# Side-chain changes in a minibinder against a mycobacterial carrier domain-containing protein

Target, a carrier domain-containing protein from Mycobacteriaceae (possibly a single domain of it): MPATAIDPRVPLAEMGVDSVHAVSLVGDIEVYFDIDVDPTLVFDYPTLSHIADYIGDAIAEQRVVA

Starting minibinder, 79 residues: SPIPVKVYIVKQGVFKTEKEAEKKAEEIRDKLRKELKDNKDVFVGMLIARQGKIFVWAVFVLLVDDDKELLARVLDILN

The starting binder lays three strands across a largely hydrophobic site. On the target, this takes in a helical stretch bearing Leu25, Ile29, Tyr32 and Phe33, another bearing Leu48, Ala52 and Ala60, and loops around Ile6 and Gly16. All structures here are computer models, and the effects on binding are predicted from them, not measured. Each mutant is made from and compared with the reference, the best design up to that point.

## Proline in place of Val7

Val7, in the binder's first strand, rests against target Ala52 and Ile55. Proline here is predicted to be deleterious. It keeps target Ala52 but trades Ile55 for Asp53, and binder Pro2 comes away from target Ala60 and Val64. Proline's restricted backbone may fit poorly in this binding orientation.

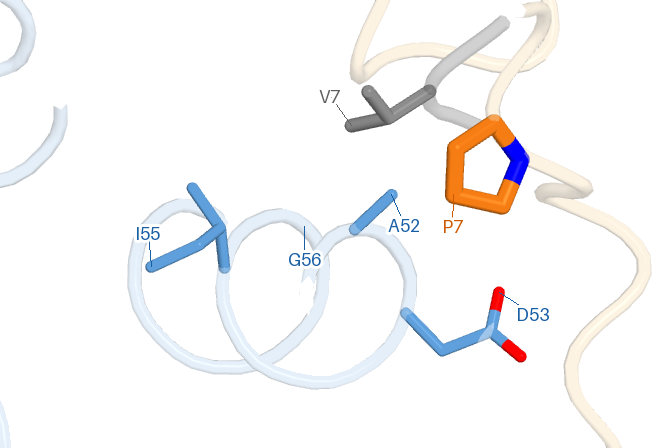
Proline (orange) in place of binder Val7 (gray), with target Ala52, Asp53, Ile55 and Gly56 in blue. Here and below, any dashes link polar atoms that lie close in one sampled model; the description keeps to bonds found in a majority of the models.

## Valine in place of Ile3

Binder Ile3 lies in a loop and only grazes target Ala60. The change is predicted to be neutral. Valine is equally peripheral, so the missing methyl group probably has little to contribute.

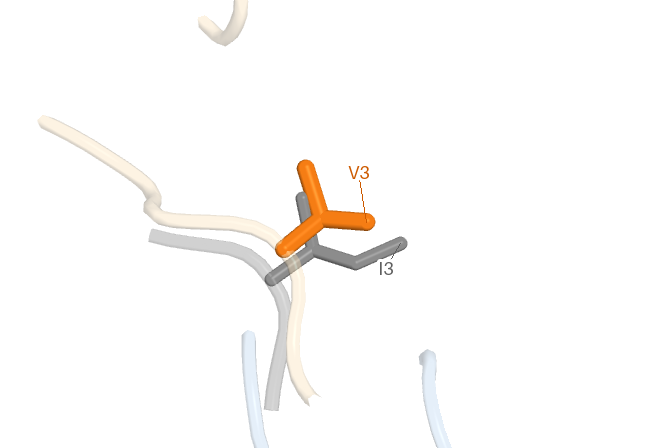
Valine in place of binder Ile3, with no target residue near enough to show.

## Tyrosine in place of Asp41, aspartate in place of Val42, arginine in place of Ala58

Binder loop residue Asp41 skims target Phe33 and Arg63, while Val42, in the second strand, makes a backbone hydrogen bond to target Tyr32. Ala58, in the third strand, meets target Ile6. Together the changes are predicted to be deleterious.

Tyr41 reaches target Ile59 and Asp42 keeps the hydrogen bond, but Arg58 gives up target Ile6 for a faint contact with Met15, and the binder shifts. A long, charged side chain may be unsuited to that hydrophobic spot, although its effect is not isolated.

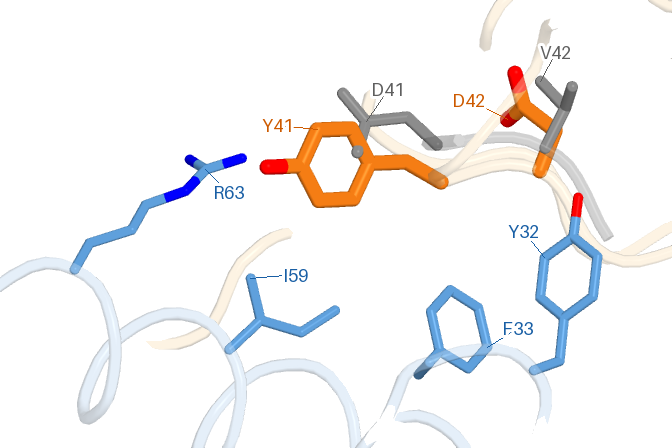
Tyrosine and aspartate in place of binder Asp41 and Val42, near target Tyr32, Phe33, Ile59 and Arg63.

## Isoleucine in place of Val14 and Lys40, asparagine in place of Gln51

Binder Val14 contacts target Ala5. Binder Lys40 brushes target Tyr32 and Phe33, and binder Gln51 just reaches target Ala5. This mutant is predicted to be neutral. Ile14 retains its partner, Ile40 stays marginal and Asn51 has no stable contact, suggesting that little of the added hydrophobic surface is buried.

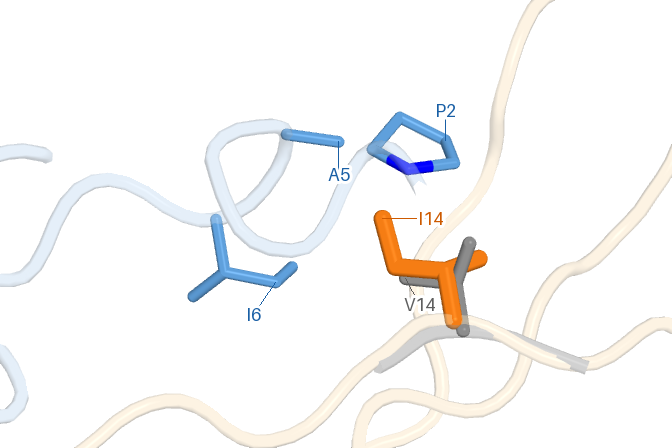
Isoleucine in place of binder Val14, beside target Pro2, Ala5 and Ile6.

## Threonine in place of Val5

In the binder's first strand, Val5 lies over target Gly56 and Ala60. Predicted binding is essentially unchanged. Threonine holds only the Ala60 contact, but its similar branched shape may make it an adequate substitute.

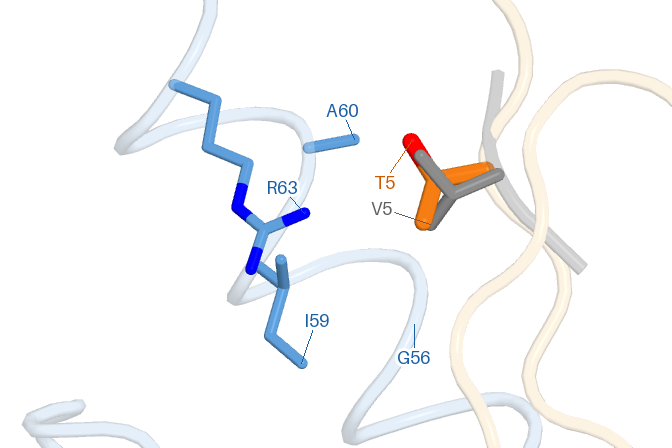
Threonine in place of binder Val5, facing target Gly56, Ile59, Ala60 and Arg63.

## Asparagine in place of Phe43, lysine in place of Leu47, leucine in place of Arg50

All three positions are on the binder's second strand. Phe43 nestles among target Leu25, Asp28, Ile29, Tyr32 and Phe33, and Leu47 contacts target Val17 and Leu48. Arg50 touches target Gly16 and pairs its backbone with that of target Met15.

The combination is predicted to be strongly deleterious. The binder can no longer be placed reliably, so new contacts cannot be assigned. Putting polar and charged groups at two hydrophobic contact positions is a plausible cause.

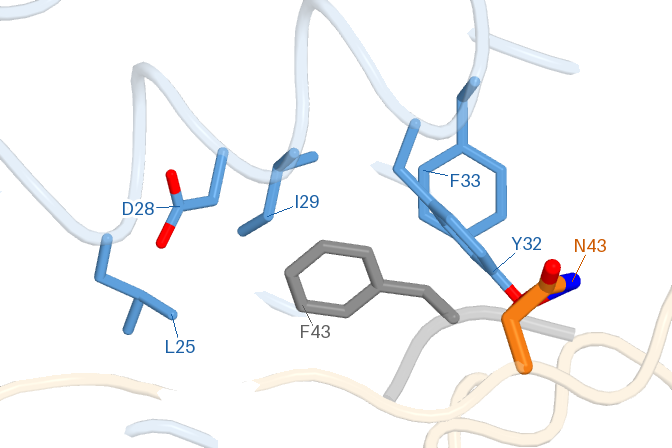
Asparagine in place of binder Phe43, with target Leu25, Asp28, Ile29, Tyr32 and Phe33.

## Alanine in place of Val7, leucine in place of Phe55, threonine in place of Val64

Binder Val7 meets target Ala52 and Ile55. On the third strand, Phe55 covers target Gly16, and Val64 contacts target Phe33 and Ile59. The predicted effect is deleterious. The binder shifts, Ala7 hardly reaches target Ala52 and Leu55 loses steady contact, while Thr64 keeps its nonpolar neighbours. Reduced packing and added polarity may both contribute.

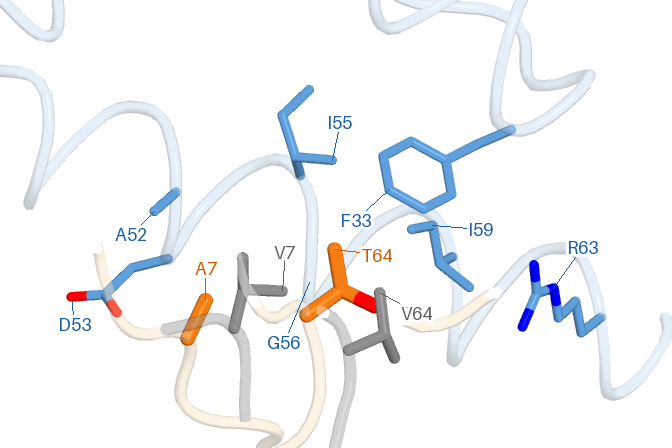
Threonine and alanine in place of binder Val64 and Val7, with target residues including Phe33, Ala52, Ile55 and Ile59.

## Proline in place of Ser1, valine in place of Phe43, threonine in place of Leu47

Binder Ser1 grazes target Val64, Phe43 fills the patch between target Leu25 and Phe33, and Leu47 touches target Val17 and Leu48. These changes are predicted to be deleterious. In a shifted complex, Pro1 skims target Ala60, Val43 falls short of target Leu25 and Asp28, and Thr47 moves to target Ile6. The smaller strand residues probably cover the hydrophobic surface less well.

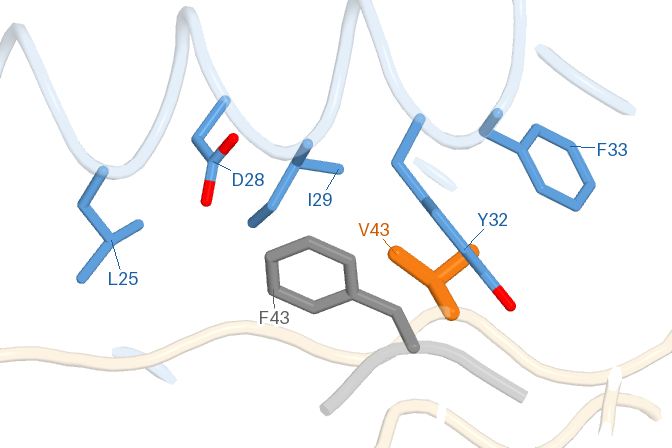
Valine in place of binder Phe43, among target Leu25, Asp28, Ile29, Tyr32 and Phe33.

## Alanine in place of Arg50

Binder Arg50 lies against target Gly16 and shares a backbone hydrogen bond with target Met15. Shortening it is predicted to be neutral. The bond survives, although binder positions 50 and 55 both stop packing against Gly16. The arginine side chain thus appears dispensable.

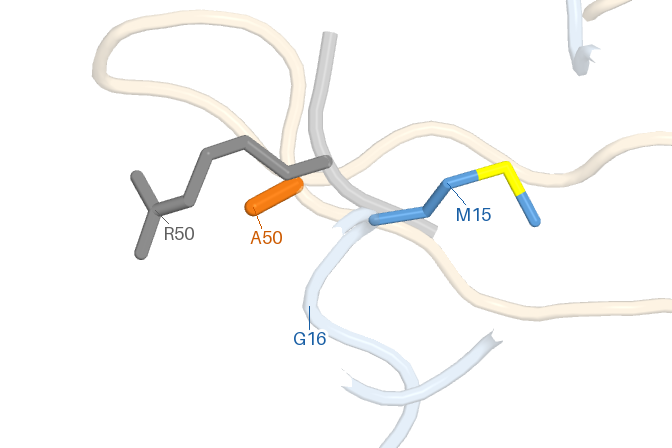
Alanine in place of binder Arg50, beside target Met15 and Gly16.

## Methionine in place of Phe55

Binder Phe55 sits on the target loop at Gly16. Methionine is predicted to make little difference. It preserves that contact, which apparently does not require an aromatic ring.

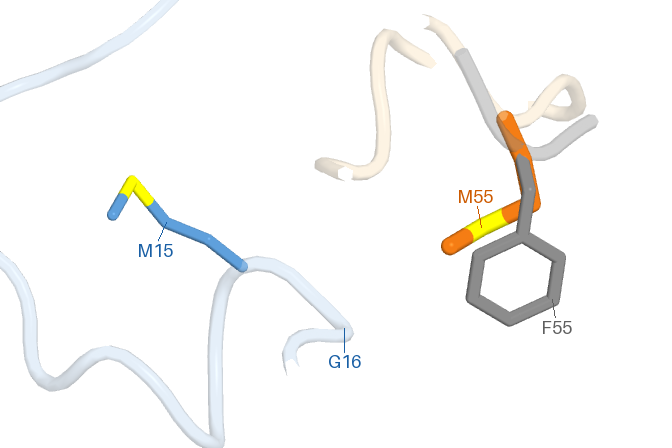
Methionine in place of binder Phe55, next to target Met15 and Gly16.

## Leucine in place of Phe60

From the binder's third strand, Phe60 contacts target Ile6 and Leu25. Leucine is predicted to be beneficial, and this mutant replaces the starting design as the reference.

Leu60 meets target Leu48 instead, and the binder settles differently. Binder Ile3 gains target Ala60 and Arg63, and binder Val5 gains target Ala52, while binder Pro2 disengages and Val7 leaves target Ile55. The smaller, still hydrophobic side chain may let the sheet seat itself better.

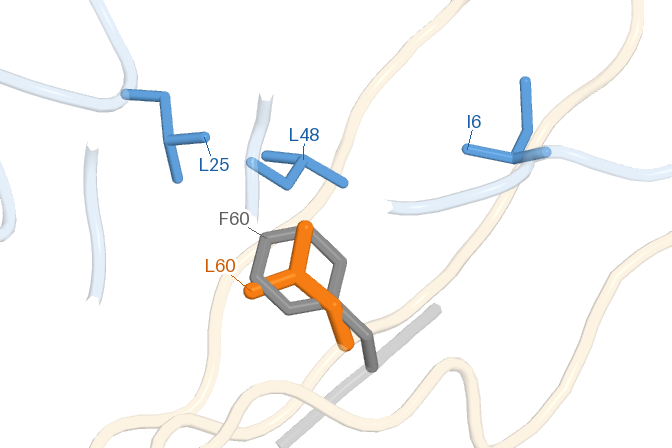
Leucine in place of binder Phe60, with target Ile6, Leu25 and Leu48.

## Proline in place of Val7, with Leu60 present

Binder Val7 now contacts target Pro8, Leu48 and Ala52. In this setting proline is predicted to be neutral, and it is not retained. It keeps the same partners, so the shifted orientation seems to accommodate a ring that suited the starting design poorly.

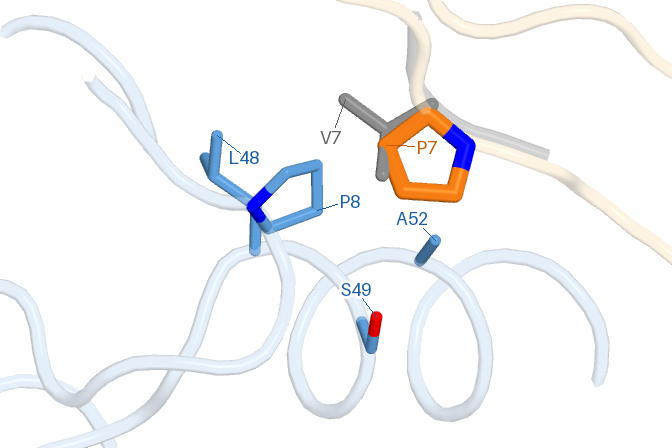
Proline in place of binder Val7, near target Pro8, Leu48, Ser49 and Ala52.

## Valine in place of Ile3, with Leu60 present

In the reference, binder Ile3 lies against target Ile59, Ala60 and Arg63. The prediction is again neutral. Valine maintains these contacts and adds target Gly56, suggesting that either branched side chain serves.

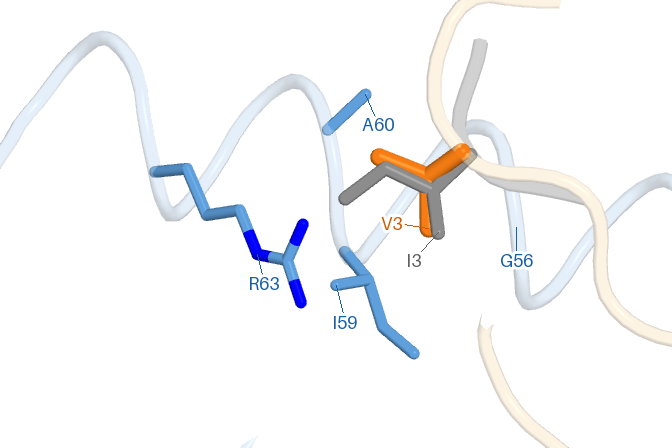
Valine in place of binder Ile3, alongside target Gly56, Ile59, Ala60 and Arg63.

## Lysine in place of Glu27

Glu27, in the binder's first helix, has no stable contact with the target. Reversing its charge is predicted to be neutral, probably because lysine also stays clear of the interface.

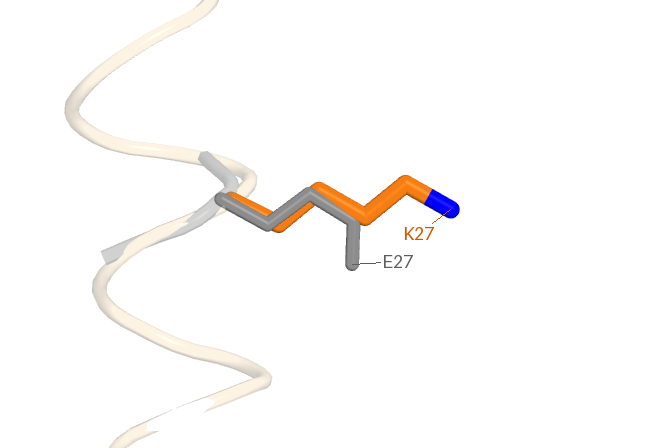
Lysine in place of binder Glu27, with no target residue close enough to draw.

## Proline in place of Val7 and Val44, leucine in place of Phe15

Binder Val7 touches target Pro8, Leu48 and Ala52, whereas binder strand residues Phe15 and Val44 make no lasting contact. The set is predicted to be beneficial, and all three changes join Leu60 in the reference.

Pro7 adds target Ser49, Pro44 packs against target Tyr32, and Leu15 remains off the interface. Elsewhere, binder Glu18 meets target His21, binder Arg29 forms a salt bridge with target Asp28, and binder Lys40 hydrogen-bonds to the backbone of target Tyr32. Binder Leu47 and Val56 lose target Val17 and Thr4, respectively.

Since Pro7 alone is predicted to be neutral, the gain probably needs at least one of the other changes. Proline rings often pack well against aromatic rings, making Pro44 a candidate, but no mutant isolates it.

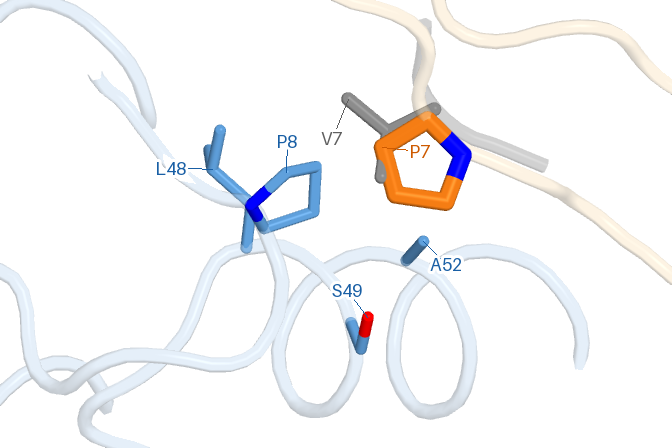
Proline in place of binder Val7 in the triple mutant, with target Pro8, Leu48, Ser49 and Ala52.

## Glycine in place of Lys53, arginine in place of Val56, isoleucine in place of Leu63

Of these binder residues, only Val56 engages the target, at Ile6. The mutant is predicted to be neutral. Arg56 extends along target Thr4, Ala5 and Ile6 and hydrogen-bonds to the Thr4 backbone, while Gly53 and Ile63 remain uninvolved. Losses between binder Glu18 and target His21, and between binder Ile54 and target Ala3, may offset the gains.

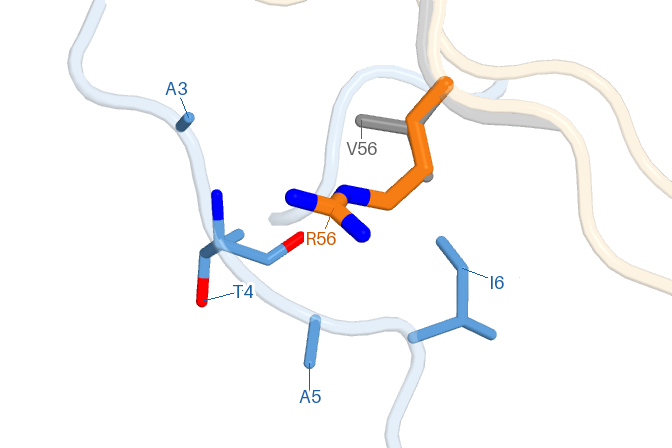
Arginine in place of binder Val56, along target Ala3, Thr4, Ala5 and Ile6.

## Histidine in place of Pro7, leucine in place of Ala49 and Val56

Binder Pro7 sits among target Pro8, Leu48, Ser49 and Ala52. Binder Ala49 faces target Gly16 and Val17, and binder Val56 meets target Ile6. A strongly deleterious effect is predicted.

His7 loses target Ser49 and Ala52, Leu49 exchanges target Gly16 for Ile6 and Met15, and Leu56 stays on Ile6. Despite a new salt bridge from binder Asp41 to target Arg63, the larger side chains may disrupt a close fit. Their separate effects are unknown.

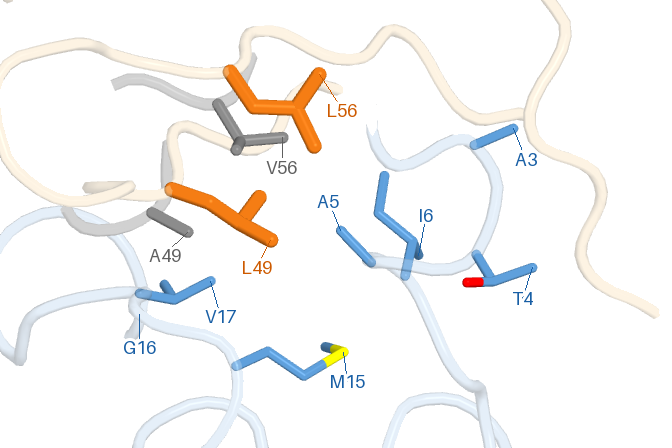
Leucine in place of binder Ala49 and Val56, with target Ala3 to Ile6 and Met15 to Val17.

## Isoleucine in place of Phe43

Binder Phe43 still contacts target Leu25, Asp28, Ile29, Tyr32 and Phe33. This single change is predicted to be deleterious. Like valine earlier, isoleucine misses target Leu25 and Asp28, suggesting that the position needs the ring's reach as well as its hydrophobicity.

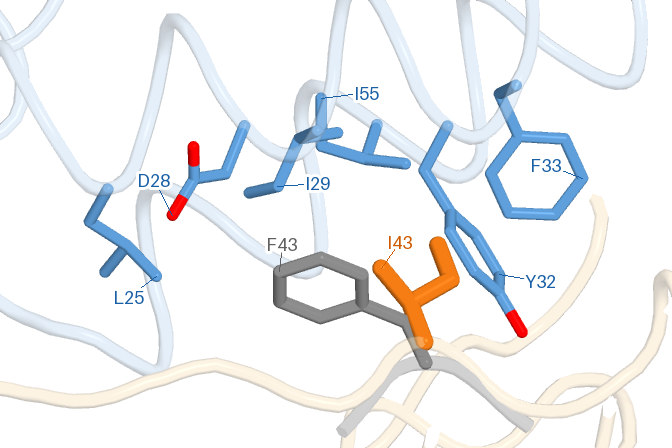
Isoleucine in place of binder Phe43, with target Leu25, Asp28, Ile29, Tyr32, Phe33 and Ile55.

## Leucine in place of Val14

Binder Val14, on the first strand, lightly touches target Ala3. Leucine is predicted to leave binding about the same and is not adopted. It contacts Ala3 more fully, but packing so near the target's N terminus probably adds little.

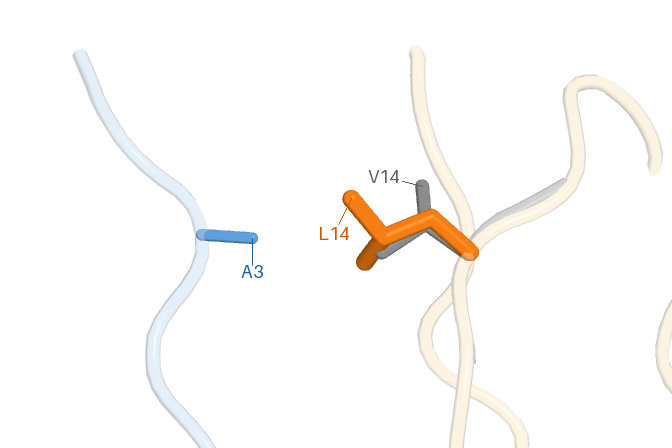
Leucine in place of binder Val14, beside target Ala3.

## The resulting design and the target's preferences

The best design has proline in place of Val7 and Val44 and leucine in place of Phe15 and Phe60. Its interface is modelled with confidence, and it is predicted to bind far better than the starting design.

Its sequence: SPIPVKPYIVKQGVLKTEKEAEKKAEEIRDKLRKELKDNKDVFPGMLIARQGKIFVWAVLVLLVDDDKELLARVLDILN

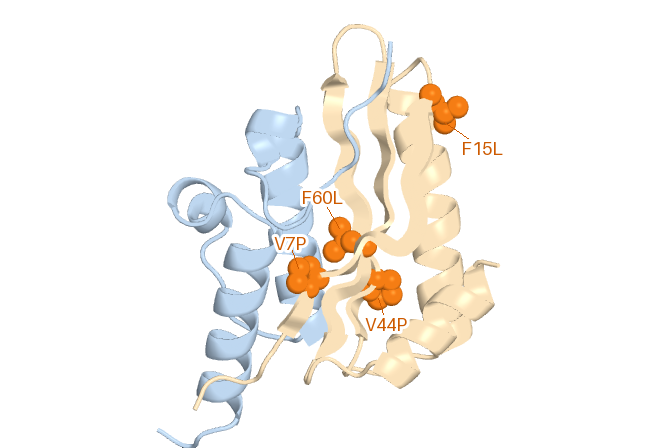
The final complex, with the target pale blue, the binder pale orange and the side chains that differ from the start as orange spheres.

The predictions favor a binder sheet with closely fitted hydrophobic side chains. A large aromatic residue at binder position 43 spans the patch from target Leu25 to Phe33, and Leu47 covers target Leu25 and Leu48. At binder position 60, leucine is preferred to phenylalanine, apparently for the seating it allows. Compact residues at binder positions 3, 5 and 7 follow the target helix from Leu48 to Arg63, with proline at 7 tolerated once Leu60 is present.

Around this core, the favored model holds target Tyr32 through binder Pro44 and nearby hydrogen bonds, pairs binder Arg29 and Arg33 with target Asp28, and joins the backbone of binder position 50 to that of target Gly16. Side chains at binder positions 14, 27, 50 and 55 show some latitude.

The predictions argue against shrinking binder Phe43. Less certainly, because the evidence comes from combined changes, they also disfavor polar residues at binder positions 43 and 47, alanine or histidine at 7, and bulky replacements for Ala49 and Ala58.